Student: The target is a RelE/ParE family toxin from a Paraburkholderia type II toxin-antitoxin system. Its sequence: MLSIAAERYVDAIVDFCMSLQTFAARGVAREDLLPGLRITHFRKRAIIAYLLDDETVSIVGVFFGGHDYETALGSEEG

The starting antibody Fv: VH: EVQLVESGGGLVQPGGSLRLSCAASGFDFNNNLVTWVRQAPGKGLEWIGYIYGADGNTYYASWAKSRSTISRDTSKNTVYLQMGSLRAEDMAVYYCARFDLDDMMGLDAWGQGTTVTVSS VL: AIRMTQSPSSFSASTGDRVTITCQASESVGFRVSWYQQKPGKAPKLLIYYADDLESGVPSRFSGSGSGTDFTLTISSLQPEDFATYYCAQRESSTRLETVFGGGTKVEIK

A model of the two together, with the target as the first chain:
């Protein structure tokens, strides 16, 4: 069923994002887009943009299927 | 092309200690958990703990934390397991395995294992 | 800690049989279950992750199902190379990633 497969994939993304809480030193820093921004990939399909503060990981966006996340993030007060 | 190779097994005395090595290649050490799992003769798999390659932080099964230390040497791409106060029940094949944090699939690459025998 | 109870502990089967192995978690683990195959003298090999996704290179006769507490590994038509011991495993939490294995199921010929 498409709904079951979609449910598992969303759960897997949430699971991945929760793991950033413990294992945040992943991804590539993109200070050029936003101060503190890091970009990582989940299973080569989803792009996870997050901010790493001293004690906090904040998810800024999840992007799929070749969406232009750089434009979306760079258009914010920059 | 991902490889993990354990070494350092052998015969130890009760009350002694072990120090095993896991030489890793073919993956970014920093994006992975390098994990130790053991298997006593005729028994199932028993998770011991891991080390996060990026920062060196460790996490252990509750039974293992008082006697075990997992560490790394990033210059050698090698992870170590030290365990003290060995007993007969510590006789096992010790495996290292990789958990890829980008995929979160599980332990998707394993070494061949190294055998620790506790005499008497 | 969340326990994994795997059944049966062993059974005999013939080539061509449909084989079903079950695993039960003491509390809900969502989809965070994987399945491993281990042949005598060899390291375990990951077959299934996230309950029903096949690892690369795993034959399509293997399938997984389940969520929450009840999980199943199915081999649709057992081949000679499938006689092995199978382990389920769960990840306790997304932030700690501790792995807890089931007791194993030995699939024997005959």
């Amino acid at each position: 069923m498409l709904s079951i497969a979609a449910e598992r994939y969303v759960d897997a993304i949430v699971d991945f994002c929760m793991s950033l809480q413990t294992f945040a030193a992943r991804g590539v820093a993109r200070e050029d887009l936003l101060p503190g921004l890091r970009i990582t990939h989940f299973r080569k399909r989803a792009i996870i943009a997050y901010l790493l503060d001293d004690e906090t990981v904040s998810i800024v966006g999840v992007f799929f299927g070749g969406h232009d996340y750089e434009t979306a993030l760079g258009s914010e007060e920059g | 092309e991902v490889q993990l190779v354990e070494s350092g097994g052998g015969l130890v005395q009760p009350g002694g200690s072990l120090r095993l090595s896991c030489a890793a290649s073919g993956f970014d050490f920093n994006n992975n958990l390098v994990t130790w799992v053991r298997q006593a003769p005729g028994k199932g798999l028993e998770w011991i703990g891991y080390i996060y390659g990026a920062d060196g932080n460790t996490y252990y099964a509750s039974w293992a934390k008082s006697r075990s230390t997992i560490s790394r040497d990033t210059s050698k791409n090698t992870v170590y397991l030290q365990m003290g106060s060995l007993r007969a029940e510590d006789m096992a094949v010790y495996y290292c395995a990789r958990f890829d944090l980008d995929d979160m699939m599980g332990l998707d690459a394993w070494g061949q294992g190294t055998t620790v025998t506790v005499s008497s | 800690a969340i326990r994994m109870t795997q059944s049966p502990s062993s059974f005999s089967a013939s080539t061509g049989d449909r084989v079903t192995i079950t695993c039960q978690a003491s509390e809900s683990v969502g989809f965070r279950v994987s399945w491993y195959q281990q042949k005598p003298g060899k390291a375990p090999k990951l077959l299934i992750y996230y309950a029903d996704d096949l690892e690369s290179g795993v034959p399509s006769r293997f399938s997984g199902s389940g969520s929450g507490t009840d999980f199943t590994l199915t081999i649709s038509s057992l081949q000679p190379e499938d006689f092995a011991t199978y382990y389920c495993a769960q990840r306790e939490s997304s932030t700690r990633l501790e792995t807890v294995f089931g007791g194993g199921t030995k699939v024997e010929i005959k």

Where is the site?

Tutor: It spans helical residues including R8, D11 and D15, a loop carrying F23 and R26, and the stretch from T40 to K44. Every structure and binding effect here is a computed estimate, not a measurement. Numbering runs sequentially along each chain; binder residues are marked VH or VL, and unmarked ones are the target's. The baseline is the best design so far.

Student: VL F31 rests against R8 and D11, while VL D52 and VL D53 salt-bridge R8. What is predicted for VL F31→W + VL D52→Y + VL D53→K?

Tutor: Decline. Both new rings touch R8, but the salt bridges vanish. Losing the acids and adding lysine probably suits this arginine poorly.

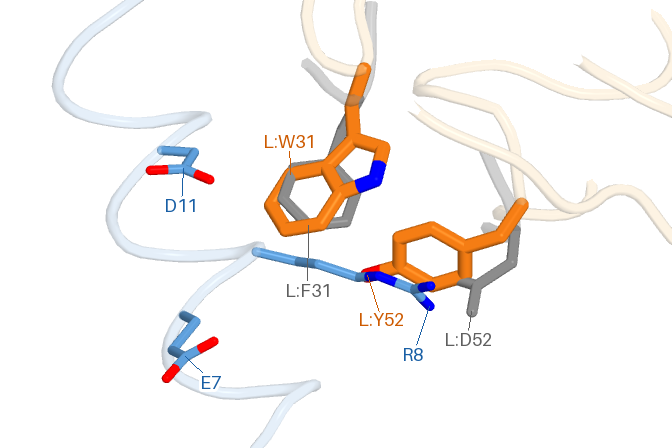
VL F31→W + VL D52→Y near E7, R8 and D11, with old side chains gray, new ones orange and target residues blue. Only one of the repeated predictions is pictured each time, with dashes for its possible hydrogen bonds; the discussion ignores those that don't recur across predictions.

Student: VH D103 makes a backbone hydrogen bond to R43, VL D53 pairs with R8, and VL T95 contacts Q21 and T22. What does VH D103→L + VL D53→S + VL T95→S do?

Tutor: Predicted binding holds steady, and the baseline stays. The leucine lies against R43, perhaps offsetting the lost salt bridge and Q21 contact.

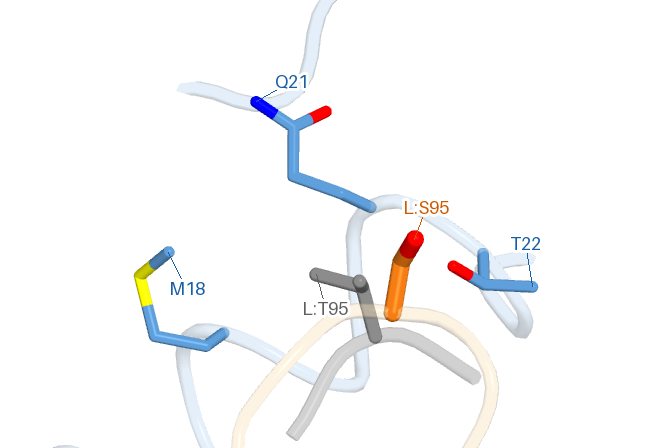
VL T95→S beside M18, Q21 and T22.

Student: VH D103 bonds to R43, and VL D52 to R8. Does VH D103→Q + VL D52→E bind more tightly or more loosely?

Tutor: More tightly, by prediction, so this becomes the baseline. Both bonds survive, the glutamine leans on R43, and VH Y52 gains a hydrogen bond to A25's backbone. Longer side chains may fit better, but neither swap can be credited alone.

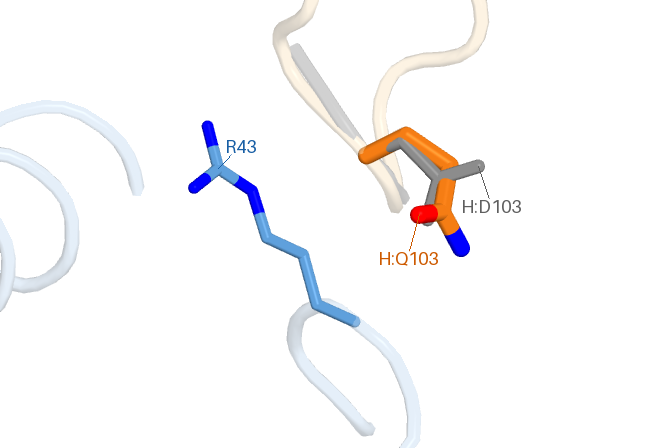
VH D103→Q beside R43.

Student: VH L101 contacts F23 and R26, VL E52 pairs with R8, and VL S94 hydrogen-bonds D15. Is VH L101→I + VL E52→Q + VL S94→L beneficial, detrimental or neutral?

Tutor: Detrimental, as modelled. The isoleucine keeps the old contacts, but the glutamine forms no salt bridge and VL L94 touches only M18. Those polar losses are the likely cost.

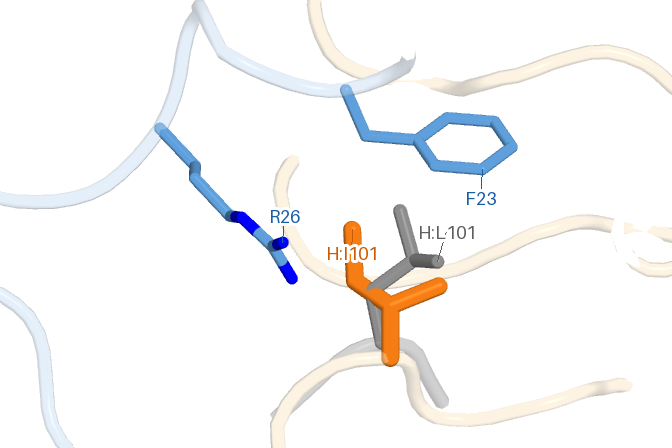
VH L101→I with F23 and R26.

Student: VL S94 contacts D15 and M18, and VL L97 touches F23. True or false: VL S94→N + VL L97→I would favor binding.

Tutor: False; expected binding is about the same. The asparagine only grazes D15, M18 and S19, while the isoleucine still meets F23. The serine's hydrogen bond seems dispensable.

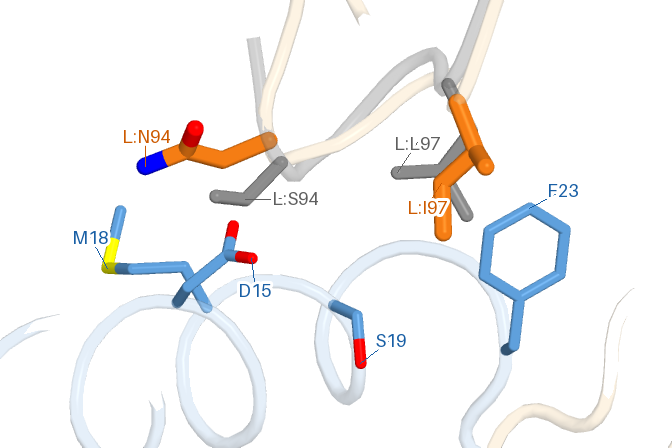
VL S94→N + VL L97→I among D15, M18, S19 and F23.

Student: VH N31 brushes R26 and G27, and VL E52 bridges to R8. What is the predicted effect of VH N31→S + VL E52→D?

Tutor: None. The serine skims R26 and the aspartate keeps the bridge, suggesting either acid serves.

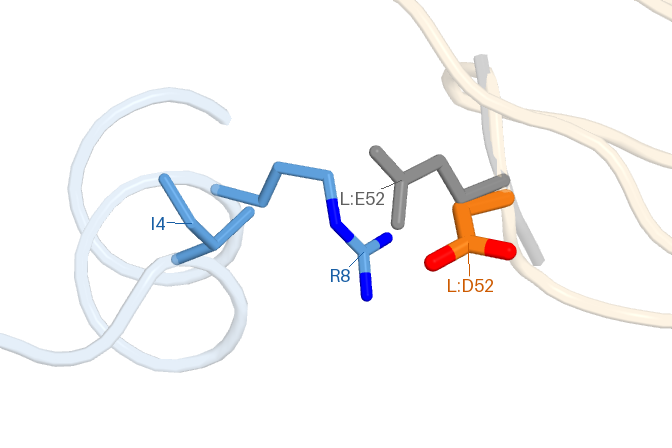
VL E52→D near I4 and R8.

Student: VH N31 lies at R26's edge, VH Y50 and VH Y52 flank F23, and the latter bonds to that loop's backbone. What does VH N31→R + VH Y50→R + VH Y52→L do?

Tutor: Nothing notable to computed binding. VH R31 hydrogen-bonds T40 and R26's backbone, VH R50 loses F23, and VH L52 touches it without the backbone bonds. Gains and losses may cancel.

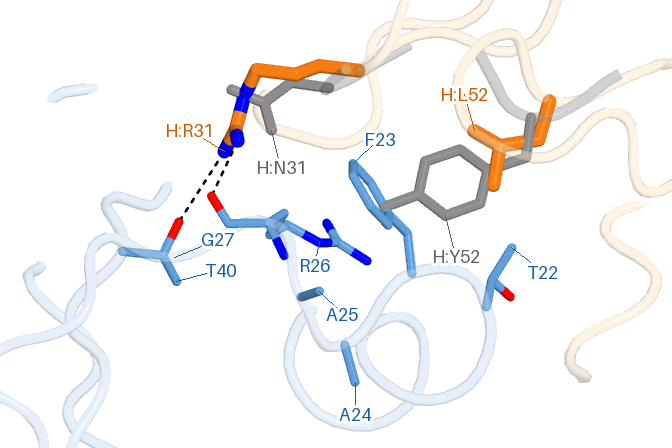
VH Y52→L + VH N31→R around F23, A25, R26 and T40.

Student: VL D53 pairs with R8, and VL S94 hydrogen-bonds D15. Is VL D53→Y + VL S94→F tighter or looser than the baseline?

Tutor: Far looser, in the prediction. The rings touch those partners without the polar bonds, and VL Y50 loses its hydrogen bonds to D11 while gaining one to D15. Since smaller replacements are tolerated at both positions, bulk may be the trouble.

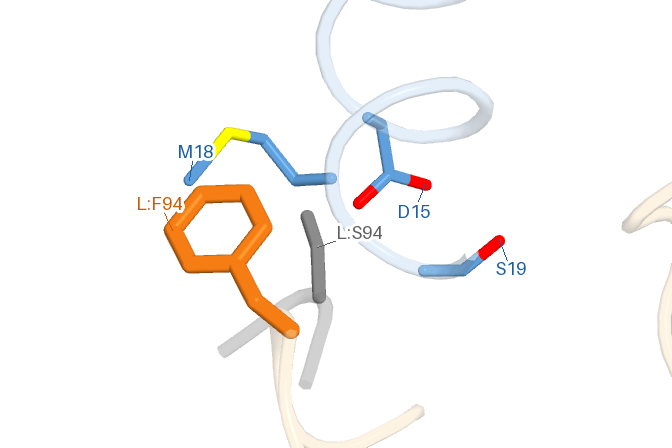
VL S94→F beside D15, M18 and S19.

Student: VH M104 nestles among D15, F16, S19 and F42, framework VL Y49 touches R43, and VL D53 bridges to R8. Which label fits VH M104→Y + VL Y49→W + VL D53→Q?

Tutor: Detrimental to predicted binding. Both rings keep the old contacts, and the tyrosine adds hydrogen bonds to D15. However, the salt bridge goes and VL S94 stops packing against D15 and M18, possibly through crowding.

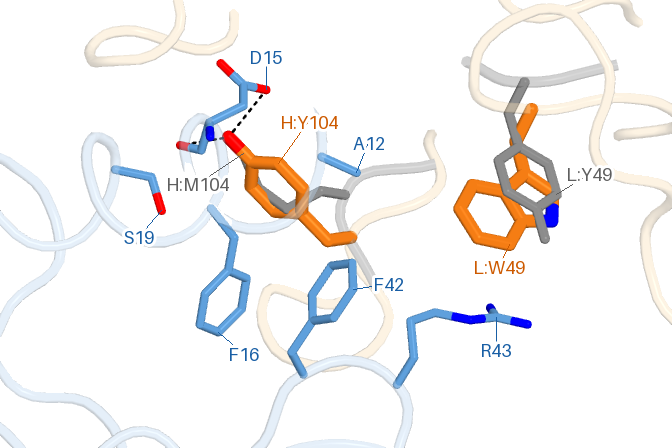
VH M104→Y + VL Y49→W with D15, F16, F42 and R43.

Student: VH A54 touches A25, and VH Q103 contacts R43. True or false: VH A54→G + VH Q103→D would favor binding.

Tutor: False; modelled binding hardly moves. The glycine only brushes A25, but VH Y52 now rests there and the aspartate retains the R43 contacts, so apparently little is lost.

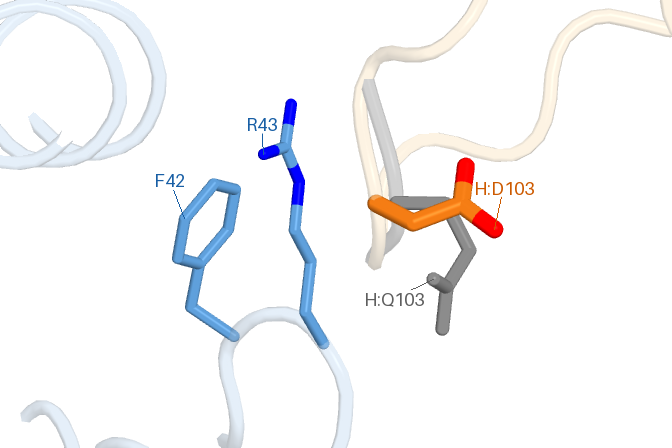
VH Q103→D near F42 and R43.

Student: VH Q103 lies along R43, and VH M104 against D15, F16, S19 and F42. A verdict on the predicted effect of VH Q103→D + VH M104→N?

Tutor: Decline. The asparagine hydrogen-bonds D15 but gives up the methionine's packing. The aspartate is tolerated in the previous design, so I suspect the short polar side chain serves the two phenylalanines poorly.

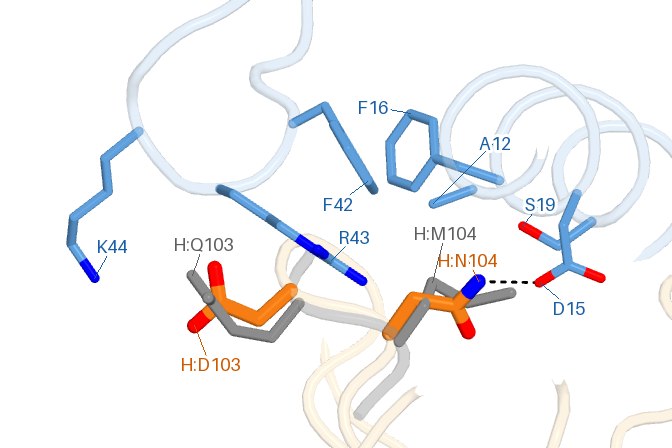
VH M104→N + VH Q103→D among D15, F16, F42 and R43.

Student: VH N31 grazes R26 and G27, and VL S93 has no lasting target contact. What does VH N31→S + VL S93→P do?

Tutor: It strengthens predicted binding, and both swaps join the baseline. Neither gains a contact, but VH D102 now salt-bridges R26, and VL R32 pairs with D11. Proline may stiffen CDR-L3 helpfully, though no design isolates it.

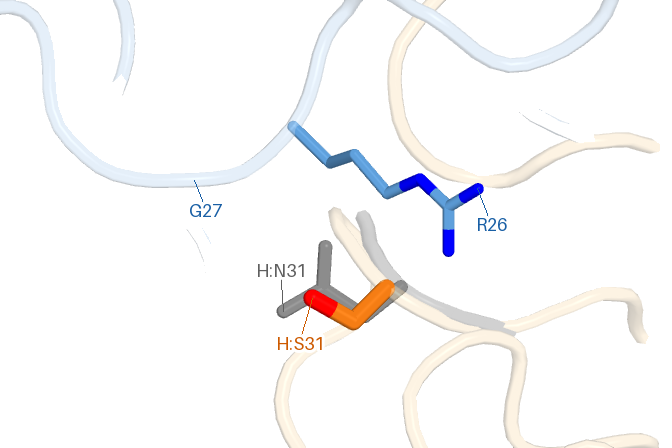
VH N31→S near R26 and G27.

Student: VH Y50 and VL L97 both press on F23. Does VH Y50→I + VL L97→N bind more tightly or more loosely?

Tutor: More loosely, as computed. Neither replacement holds a target contact, VH L33 loses F23, and VH Y52 loses its bonds to the loop's backbone. The nonpolar cradle around F23 probably loosens.

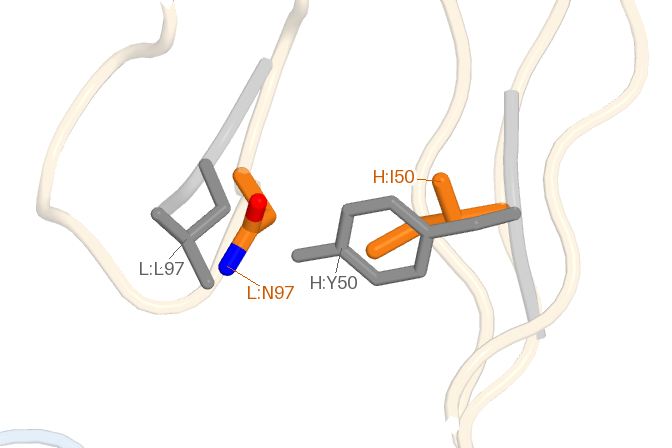
VH Y50→I + VL L97→N, with the old binder overlaid on the new pose and no target residue near enough to draw.

Student: VH A54 meets A25, VL R91 salt-bridges D15, and VL E98 makes no stable target contact. Beneficial, detrimental or neutral: VH A54→G + VL R91→K + VL E98→P?

Tutor: Beneficial, by prediction, making this the baseline. The glycine scarcely reaches A25, and neither the lysine nor the proline holds the target, so their own contacts don't explain it. Elsewhere VH D102 reaches F16, VH M105 reaches R43 and VL F31 reaches I4, perhaps because the loops resettle.

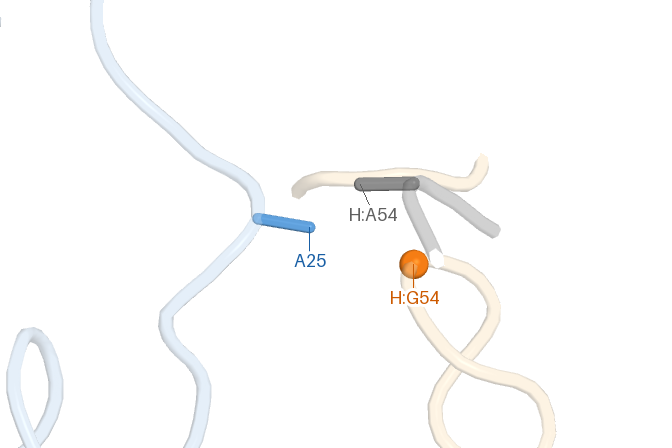
VH A54→G beside A25.

Student: VL F31 covers I4, E7 and R8, and VL R96 touches T22. True or false: VL F31→T + VL R96→L would favor binding.

Tutor: False; it is expected to disfavor binding. The threonine keeps R8 and hydrogen-bonds D11 but loses I4 and E7, while the leucine shifts to S19 and F23. A small polar group may be a poor substitute for the ring's broad surface.

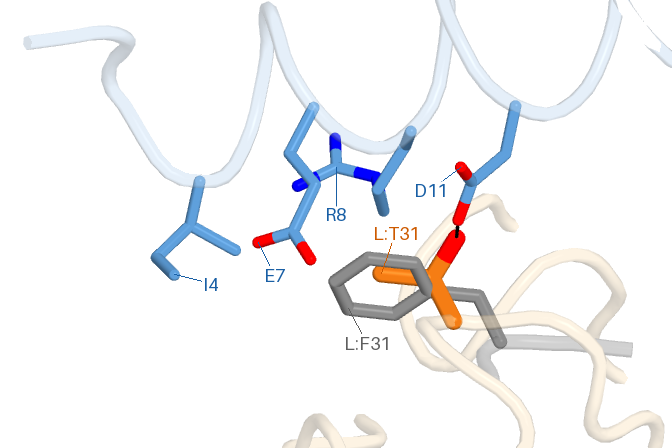
VL F31→T with I4, E7, R8 and D11.

Student: Which design is best overall?

Tutor: The one carrying VH N31→S + VH A54→G + VH D103→Q + VL D52→E + VL R91→K + VL S93→P + VL E98→P, predicted to bind far better than the start: VH: EVQLVESGGGLVQPGGSLRLSCAASGFDFNSNLVTWVRQAPGKGLEWIGYIYGGDGNTYYASWAKSRSTISRDTSKNTVYLQMGSLRAEDMAVYYCARFDLDQMMGLDAWGQGTTVTVSS VL: AIRMTQSPSSFSASTGDRVTITCQASESVGFRVSWYQQKPGKAPKLLIYYAEDLESGVPSRFSGSGSGTDFTLTISSLQPEDFATYYCAQKEPSTRLPTVFGGGTKVEIK

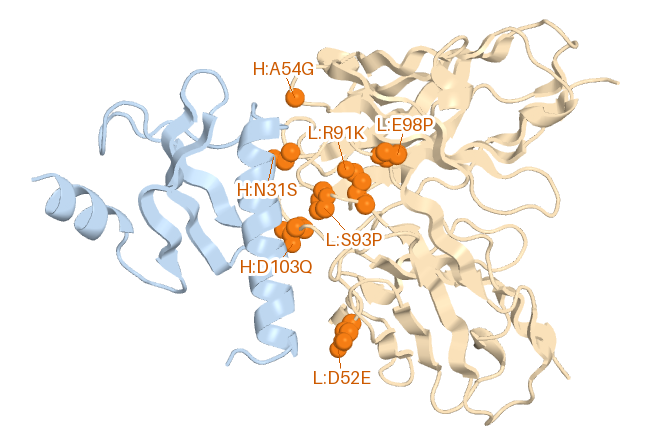
The final complex, with the target pale blue, the binder pale orange and changed side chains as orange spheres.

Student: What does this target want from a binder?

Tutor: The predictions favor acids facing R8, especially at VL 52, with phenylalanine at VL 31 along the helix. They favor nonpolar or aromatic side chains around F23, as at VH L33, VH Y52 and VH L101, and methionine at VH 104 against F16 and F42. In the best model, VH D102 pairs with R26 and bonds backbone to backbone with R43, while VL R32 and VL Y50 give D15 polar partners. Prolines at VL 93 and VL 98 accompany gains.

Since every design combines swaps, the warnings are inferences: avoid removing the acid at VL 52, putting bulk at VL 94, or trading packing for small polar groups at VH 104, VL 31 or VL 97.